# Minibinder mutations against an Actinomycetota PIN domain-containing protein

The target was a PIN domain-containing protein from Actinomycetota.

Target sequence: MYVFDPSALIALFRGNEKAFDLMREADAGQLQLIFPAVAVAEANSFIQASESAWEPVLMGRIECTPLTAHVAITVGPWPGDLAVRHVVYESRAVRCDIATLEPDRYRPWSVPLLLL

Starting binder sequence: MELKVDMDRLLELIEENGLAPMDVPLFAEVIIALAEKTTGSELVISAEELVSQVKKLKKEKGVPDYPQVPGQREWFRFFMKYLARFLKMKFGQ

Predicted complex (target, then binder):
């Protein structure tokens, strides 16, 4: 199981081989991927894809986790960018690595990383 | 709904027209829009027509040109299979 951050989501659409391999494993039912909604929002500011274009990506073993009221209140006092806070929250909640190309964003946090 | 397109021809045209993995959302948007207008159990489209519609949508939205990458043929094959499965789920059999 892996949580994708914004850089991992962008890398998937840029053809990054490791991100593609994770997507293939999820499609095969061998792995679950978590896409925190705020990470999707930051990634989509660059990708500019419509909701209908995202629907196929988010099926199966891929879960887009919402920023619920509870999660928002929990991460609200944390430092840093909101997308990073949502990603860190989801990583800790399910105890899984964060797939990222931007490891320095997580330096203040004690979270495990998978470098793409 | 079953998607029918010549994949080998499609991959050739994708390469010839400078399309890249970052353009995949445009392919999804075009195909889903066509599926919504289709009344049968199959969506049949030529690779030429699909690429033509993607290029038109790309221009309309002002989407920049992205670099092509090694291995993108396999990424496009995977995505098109994924999209075909989505059409079967969303638009019936």
């Amino acid at each position: 199981m892996y949580v994708f951050d914004p850089s991992a989501l962008i890398a998937l659409f840029r053809g990054n081989e490791k991100a593609f391999d994770l997507m293939r494993e999820a499609d095969a039912g061998q792995l679950q991927l978590i896409f925190p909604a705020v990470a999707v929002a930051e990634a989509n500011s660059f990708i500019q894809a419509s909701e209908s274009a995202w629907e196929p990506v988010l099926m199966g073993r891929i879960e887009c986790t919402p920023l619920t009221a509870h999660v928002a209140i929990t991460v609200g006092p944390w430092p840093g960018d909101l997308a990073v806070r949502h990603v860190v929250y989801e990583s800790r909640a399910v105890r899984c690595d964060i797939a990222t190309l931007e490891p320095d964003r997580y330096r203040p946090w004690s979270v495990p990383l998978l470098l793409l | 709904m079953e998607l029918k397109v010549d994949m080998d021809r499609l991959l050739e045209l994708i390469e010839e027209n400078g399309l890249a993995p970052m353009d995949v959302p445009l392919f999804a948007e075009v195909i889903i829009a066509l599926a919504e207008k289709t009344t049968g159990s199959e969506l049949v489209i030529s690779a030429e027509e699909l690429v033509s519609q993607v290029k038109k949508l790309k221009k309309e939205k002002g989407v920049p040109d992205y670099p092509q990458v090694p291995g993108q043929r396999e990424w496009f094959r995977f995505f098109m299979k994924y999209l075909a499965r989505f059409l079967k789920m969303k638009f019936g059999q």

All structures and binding outcomes here were computational predictions, and none was measured.

## 1. A28F

A28F, in binder helix 2, was predicted to bind better than the starting design. Alanine had touched only target Ala53, whereas phenylalanine also reached Pro56, probably covering more of this nonpolar patch. Elsewhere, binder Trp75 gained target Phe13 and binder Phe79 gained Leu12 and Met23, while binder Leu83 drew back from Pro56. The mutant became the parent, the best design so far and the basis for further mutations.

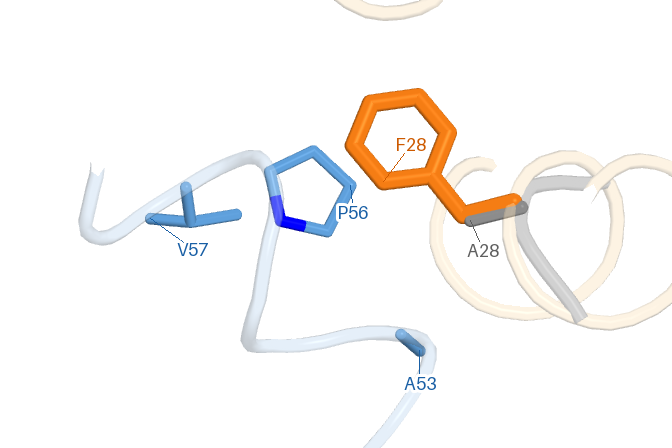
A28F near target Ala53, Pro56 and Val57, with the old side chain in gray, the new one in orange and target residues in blue. Throughout, dashed lines are the polar contacts of just the one model drawn; the text follows the consensus of the predictions, so the two can differ.

## 2. P21V

P21V lowered predicted affinity. Proline in helix 2 had rested against target Arg14 and Gly15, but valine met Phe13 instead, and binder Phe79 traded Leu12 and Met23 for Phe13. The compact proline ring may have seated the binder better against this target loop. The parent was kept.

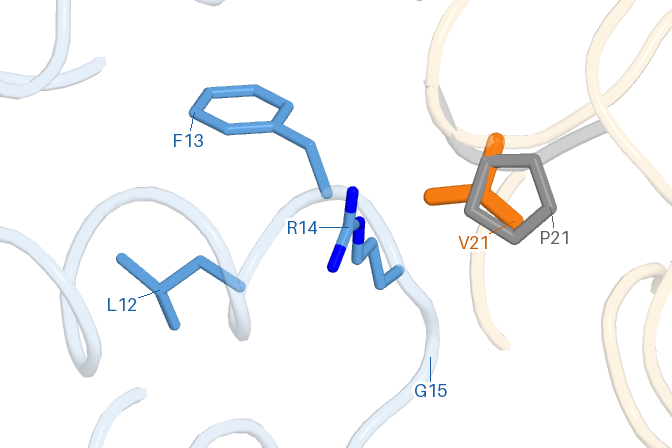
P21V with target Leu12, Phe13, Arg14 and Gly15.

## 3. K61R

With K61R, predicted affinity was essentially unchanged. The helix 3 lysine had only grazed target Gln48, and arginine found no lasting partner. Exchanging positive side chains at the rim apparently mattered little, and the mutation was not retained.

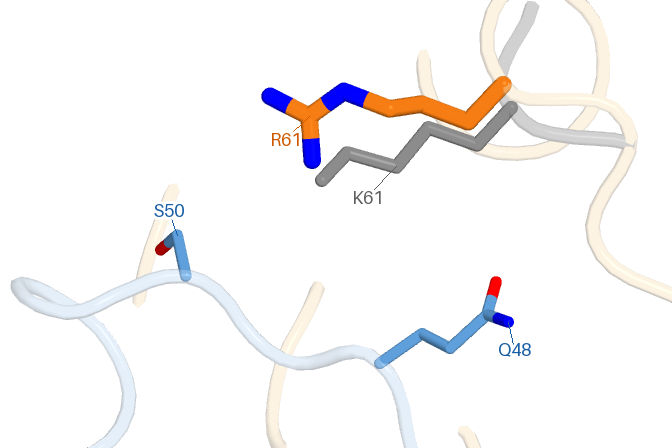
K61R beside target Gln48 and Ser50.

## 4. F86L

F86L was predicted to destabilize the complex severely. In helix 4, phenylalanine had lain against target Glu55, Pro56 and Met59, and the smaller leucine no longer reached Met59. Binder Tyr82 also lost its hydrogen bond to the Met59 backbone, binder Glu29 lost its bond to target Ser50, and binder Ile32 left Pro56. The broad ring seemed to support this whole side of the interface, and Phe86 stayed.

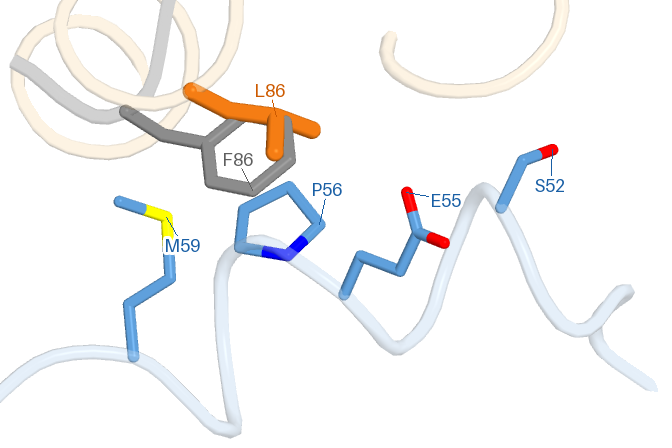
F86L with target Ser52, Glu55, Pro56 and Met59.

## 5. E29A, L83W, R85P

The E29A, L83W and R85P mutant scored far below the parent and was discarded. No reliable bound structure emerged, so the new contacts were unknown. Alanine could not supply Glu29's hydrogen bond to target Ser50, nor proline Arg85's salt bridge to target Asp27. Proline might also have distorted helix 4, while tryptophan added bulk where Leu83 had just brushed target Pro56. These effects could not be separated.

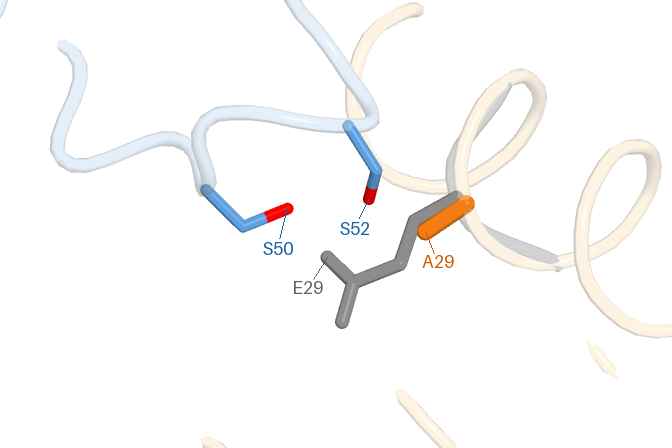
E29A near target Ser50 and Ser52.

## 6. E29R, K61R, L83R

Together, E29R, K61R and L83R were expected to reduce affinity sharply, and the parent stood. The mutant's placement on the target was uncertain. E29R reversed the charge of the residue bonded to target Ser50, and L83R put a charge beside the nonpolar target Pro56. Since K61R alone had been neutral, one or both of these seemed the likelier cause.

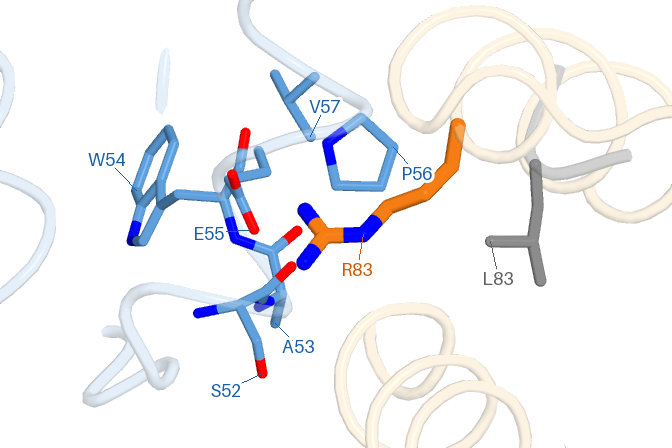
L83R, with the mutant overlaid on the parent's pose, near target Ser52, Ala53, Trp54, Glu55, Pro56 and Val57.

## 7. V69A, F78N, K90A

Predicted affinity fell steeply with V69A, F78N and K90A, which were not carried forward. Without a dependable model of the complex, only the old contacts offered clues. In helix 4, Phe78 had covered target Phe20, Met23, Arg24 and Asp27, a surface that small, polar asparagine would probably fill poorly. K90A removed the charge that paired with target Glu55, while the loop residue Val69 had only skimmed target Arg14 and Gly15.

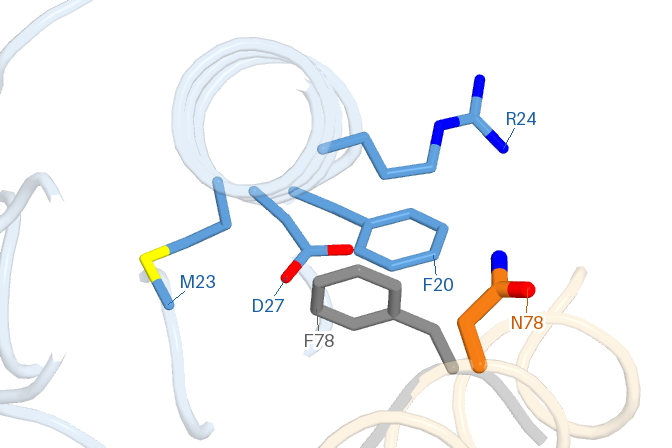
F78N, with the mutant superimposed on the parent's pose, beside target Phe20, Met23, Arg24 and Asp27.

## 8. F28M, F86H, M89F

A mutant carrying F28M, F86H and M89F was predicted to bind much worse. Met28 kept target Ala53 but lost Pro56. His86 retained phenylalanine's neighbors and added a hydrogen bond to target Glu55, while Phe89 leaned more fully on target Met59 than methionine had. As with F86L, however, the binder lost its hydrogen bonds to Ser50 and the Met59 backbone, along with Ile32's contact with Pro56. The additions apparently did not offset these losses, and the set was dropped.

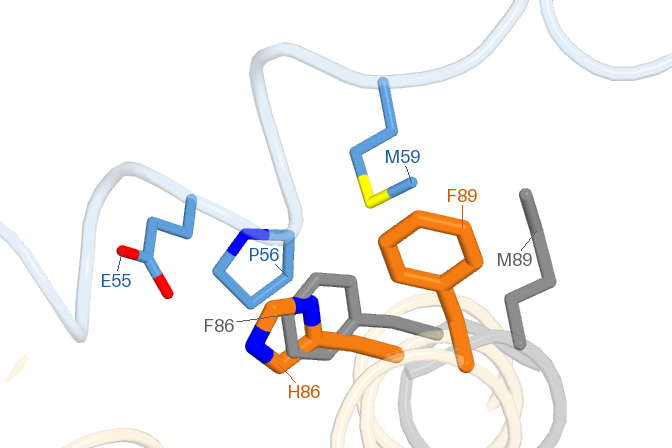
F86H and M89F with target Glu55, Pro56 and Met59.

## 9. F78V

F78V was predicted to destabilize the complex greatly. Valine kept target Phe20 but fell short of Met23, Arg24 and Asp27. Binder Tyr82 left target Met59 and bonded to the Met23 backbone instead, and binder Pro21 lost target Gly15. In this parent, the large ring may have helped hold Tyr82 in position. Phe78 was kept.

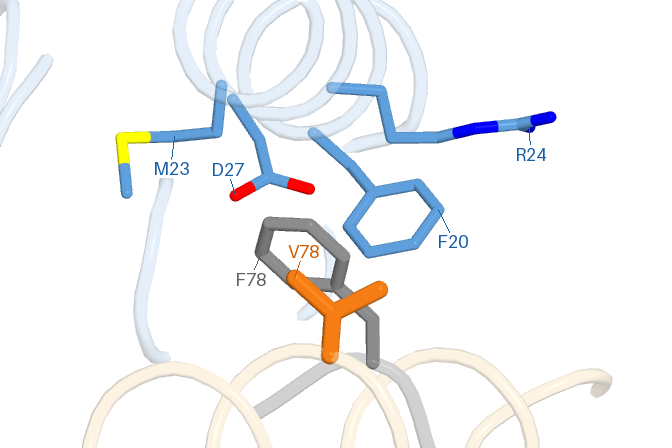
F78V with target Phe20, Met23, Arg24 and Asp27.

## 10. W75Y

W75Y was expected to enhance affinity, and it entered the parent. Like tryptophan, the helix 4 tyrosine hydrogen-bonded to the backbone of target Leu12 and contacted Gly15 and Phe20, but it nestled against Leu12 rather than Phe13. The binder's loop residue Tyr66 gained target Phe46, while binder Phe79 lost Leu12. A slimmer ring that could still donate a hydrogen bond may have fitted the site more comfortably.

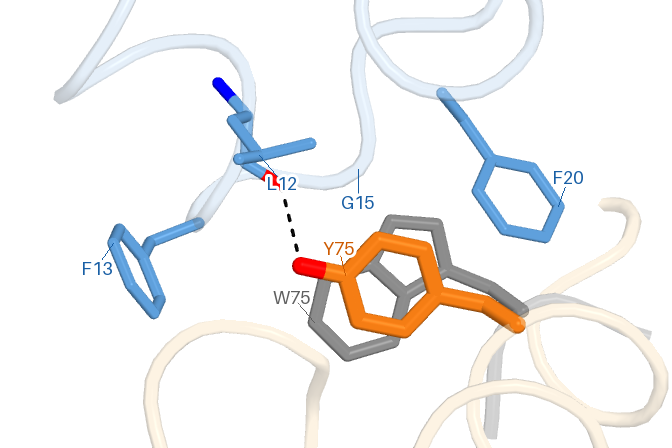
W75Y among target Leu12, Phe13, Gly15 and Phe20.

## 11. E74L, Y75L, M89T

Combining E74L, Y75L and M89T gave much lower predicted affinity. Both leucines touched target Phe20, but Leu74 could not form the salt bridge to Arg24, and Leu75 lost Gly15 and Leu12, including the backbone hydrogen bond. Thr89, like methionine, hardly met target Met59. Binder Pro21 also left target Arg14 and Gly15. Nonpolar contact alone seemed a poor substitute for the polar anchors, and the parent remained.

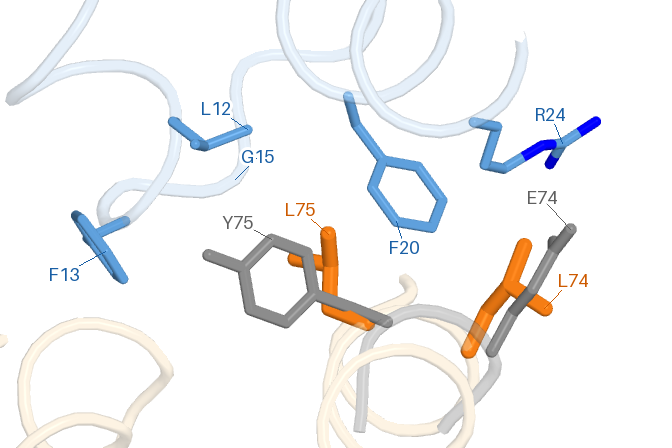
Y75L and E74L with target Leu12, Phe13, Gly15, Phe20 and Arg24.

## 12. E74K

The E74K mutant scored below the parent and was set aside. Lysine still touched target Phe20 but formed a salt bridge with Glu17 in place of glutamate's bridge with Arg24. Binder Phe79 also lost Phe20. The new ion pair apparently did not compensate, perhaps because a positive charge was unfavorable so close to Arg24.

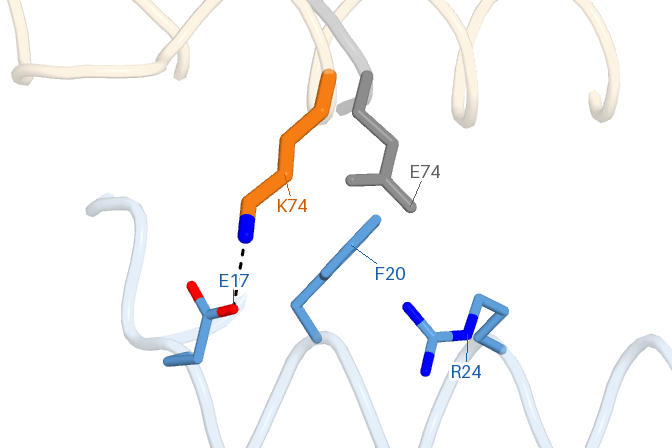
E74K with target Glu17, Phe20 and Arg24.

## 13. L19F, K59E, Y82I

L19F, K59E and Y82I were together predicted to stabilize the complex, and all were carried forward. Binder positions 19, in a loop, and 59, in helix 3, had no steady target contact before or after. Tyr82 had touched target Met23, Asp27, Pro56, Val57 and Met59 and bonded to the Met59 backbone, whereas isoleucine kept only Pro56. Meanwhile, binder Lys81 gained a salt bridge to Asp27 and binder Phe79 regained target Leu12. The smaller side chain may have let helix 4 settle differently, but the contacts did not clearly explain the gain, and no single mutation could be credited.

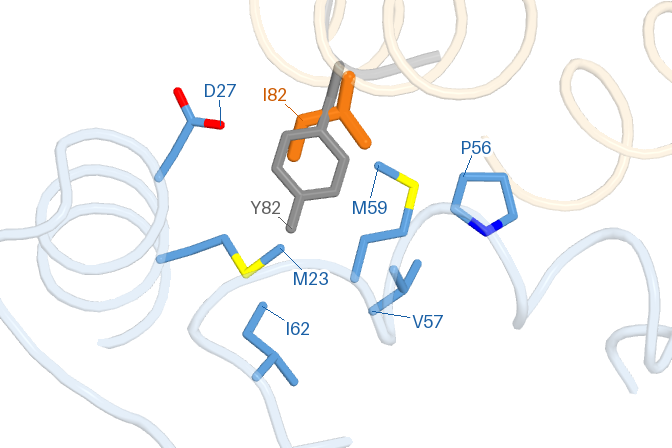
Y82I with target Met23, Asp27, Pro56, Val57, Met59 and Ile62.

## 14. V69D, Y75M, K81Y

The mutant with V69D, Y75M and K81Y was predicted to bind worse than the new parent. Asp69 remained marginal to target Arg14 and Gly15. Met75 kept target Gly15 and Phe20 but lost both the packing and the hydrogen bond with Leu12, and Tyr81 gave up the salt bridge to target Asp27 for a glancing contact. Binder Phe79 also lost Leu12 and Phe20. Either polar loss could have contributed, and none of the mutations was kept.

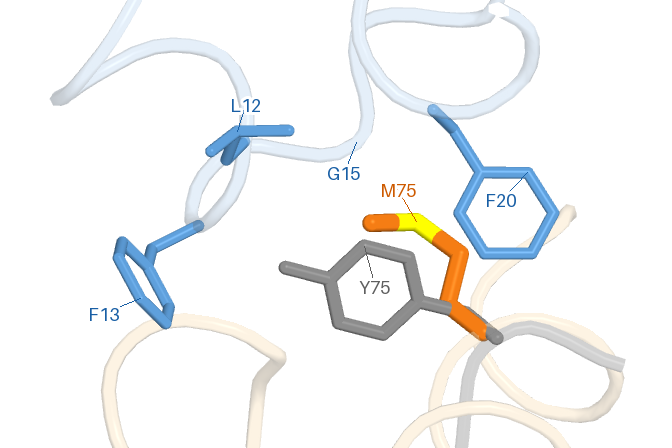
Y75M near target Leu12, Phe13, Gly15 and Phe20.

## 15. F28L, F78N, K90A

F28L with F78N and K90A was expected to reduce affinity substantially. Leu28 reached target Ala53 but not Pro56, Asn78 kept only target Phe20, and Ala90 lost the salt bridge to target Glu55. Binder Lys81's bridge to Asp27 and binder Tyr66's contact with Phe46 also disappeared. Thinning the interface in several places at once was the likely cause, and the parent was retained.

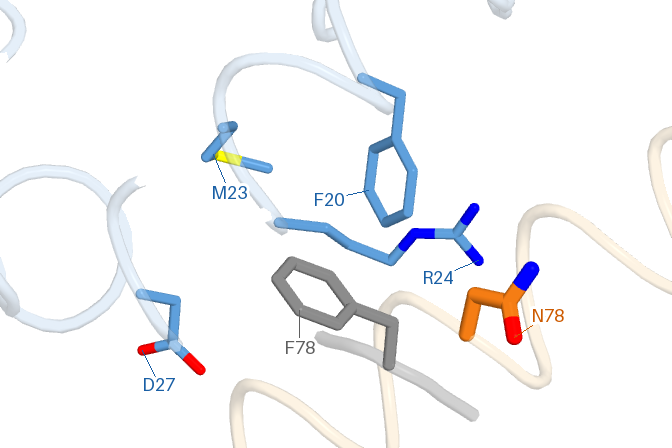
F78N with target Phe20, Met23, Arg24 and Asp27.

## 16. L83M

L83M left predicted affinity about level. Methionine lay against target Pro56, which leucine had only brushed, but binder Phe79 lost target Phe20. The position seemed to tolerate a similar nonpolar side chain without benefiting from it, so Leu83 stayed.

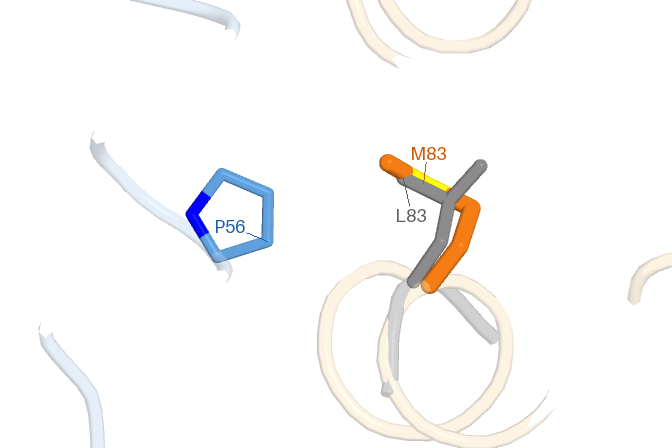
L83M beside target Pro56.

## 17. F78V

On the current parent, F78V made no clear difference to predicted affinity and was not adopted. Valine held target Phe20 and Arg24 but lost Met23 and Asp27, while binder Ile82 moved against Asp27 and binder Glu74 against Phe20. The same mutation had been very costly in mutant 9. Ile82 may have accommodated it better than Tyr82, although the two parents also differed at positions 19, 59 and 75.

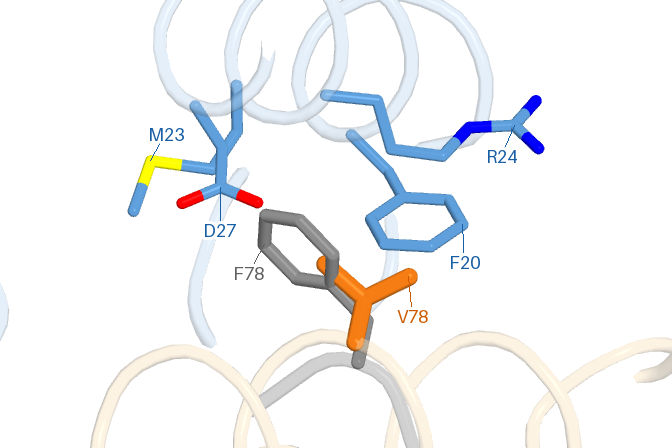
F78V near target Phe20, Met23, Arg24 and Asp27.

## 18. F28Y

F28Y scored about the same as the parent. Tyrosine covered target Ala53 and Pro56 as phenylalanine had, and binder Ile82 gained target Asp27. The ring appeared to be what mattered, since the hydroxyl found no hydrogen-bond partner on the target. Phe28 was kept.

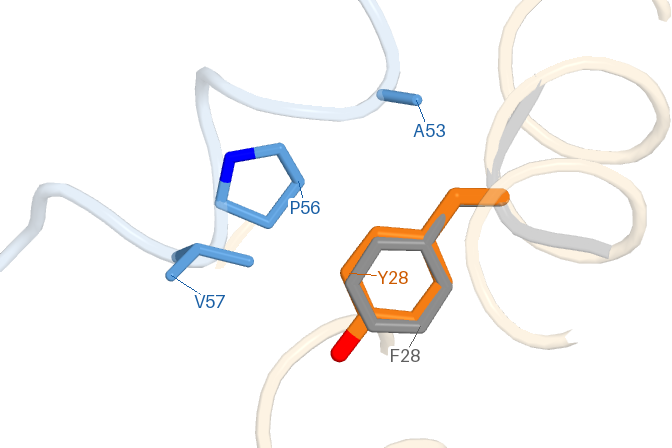
F28Y with target Ala53, Pro56 and Val57.

## Final design

The best design was mutant 13, which differed from the start by L19F, A28F, K59E, W75Y and Y82I. Its interface was modelled with confidence, and it was predicted to bind far better than the starting design.

Final binder sequence: MELKVDMDRLLELIEENGFAPMDVPLFFEVIIALAEKTTGSELVISAEELVSQVKKLKEEKGVPDYPQVPGQREYFRFFMKILARFLKMKFGQ

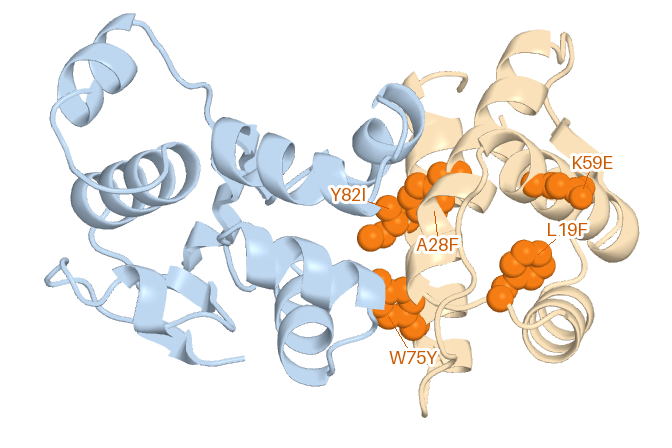
The final complex, with the target in pale blue, the binder in pale orange and the side chains that differ from the start as orange spheres.

## What the predictions favored

The predictions favored a nonpolar face on binder helices 2 and 4, with aromatic rings at key sites. These were phenylalanine or tyrosine at position 28 over target Ala53 and Pro56, phenylalanine at 86 against Glu55, Pro56 and Met59, and tyrosine at 75, bonded to the Leu12 backbone. Binder Phe78 and Phe79 covered target Phe20 and Met23, although valine could serve at 78 in the final background. Binder Pro21 suited target Arg14 and Gly15, beside a backbone hydrogen bond from binder Met22 to target Phe13.

Around this face, the favored design paired binder Glu74 with target Arg24, Lys81 and Arg85 with Asp27, Lys90 with Glu55, and Glu29 with Ser50. Of these binder positions, only 74 was tested alone.

The single mutations to avoid were valine at 21, lysine at 74, leucine at 86 and, in the earlier parent with Tyr82, valine at 78. Combinations that removed aromatic rings or polar partners generally fared poorly, though the Y82I combination showed that a design could give up contacts and still gain predicted affinity.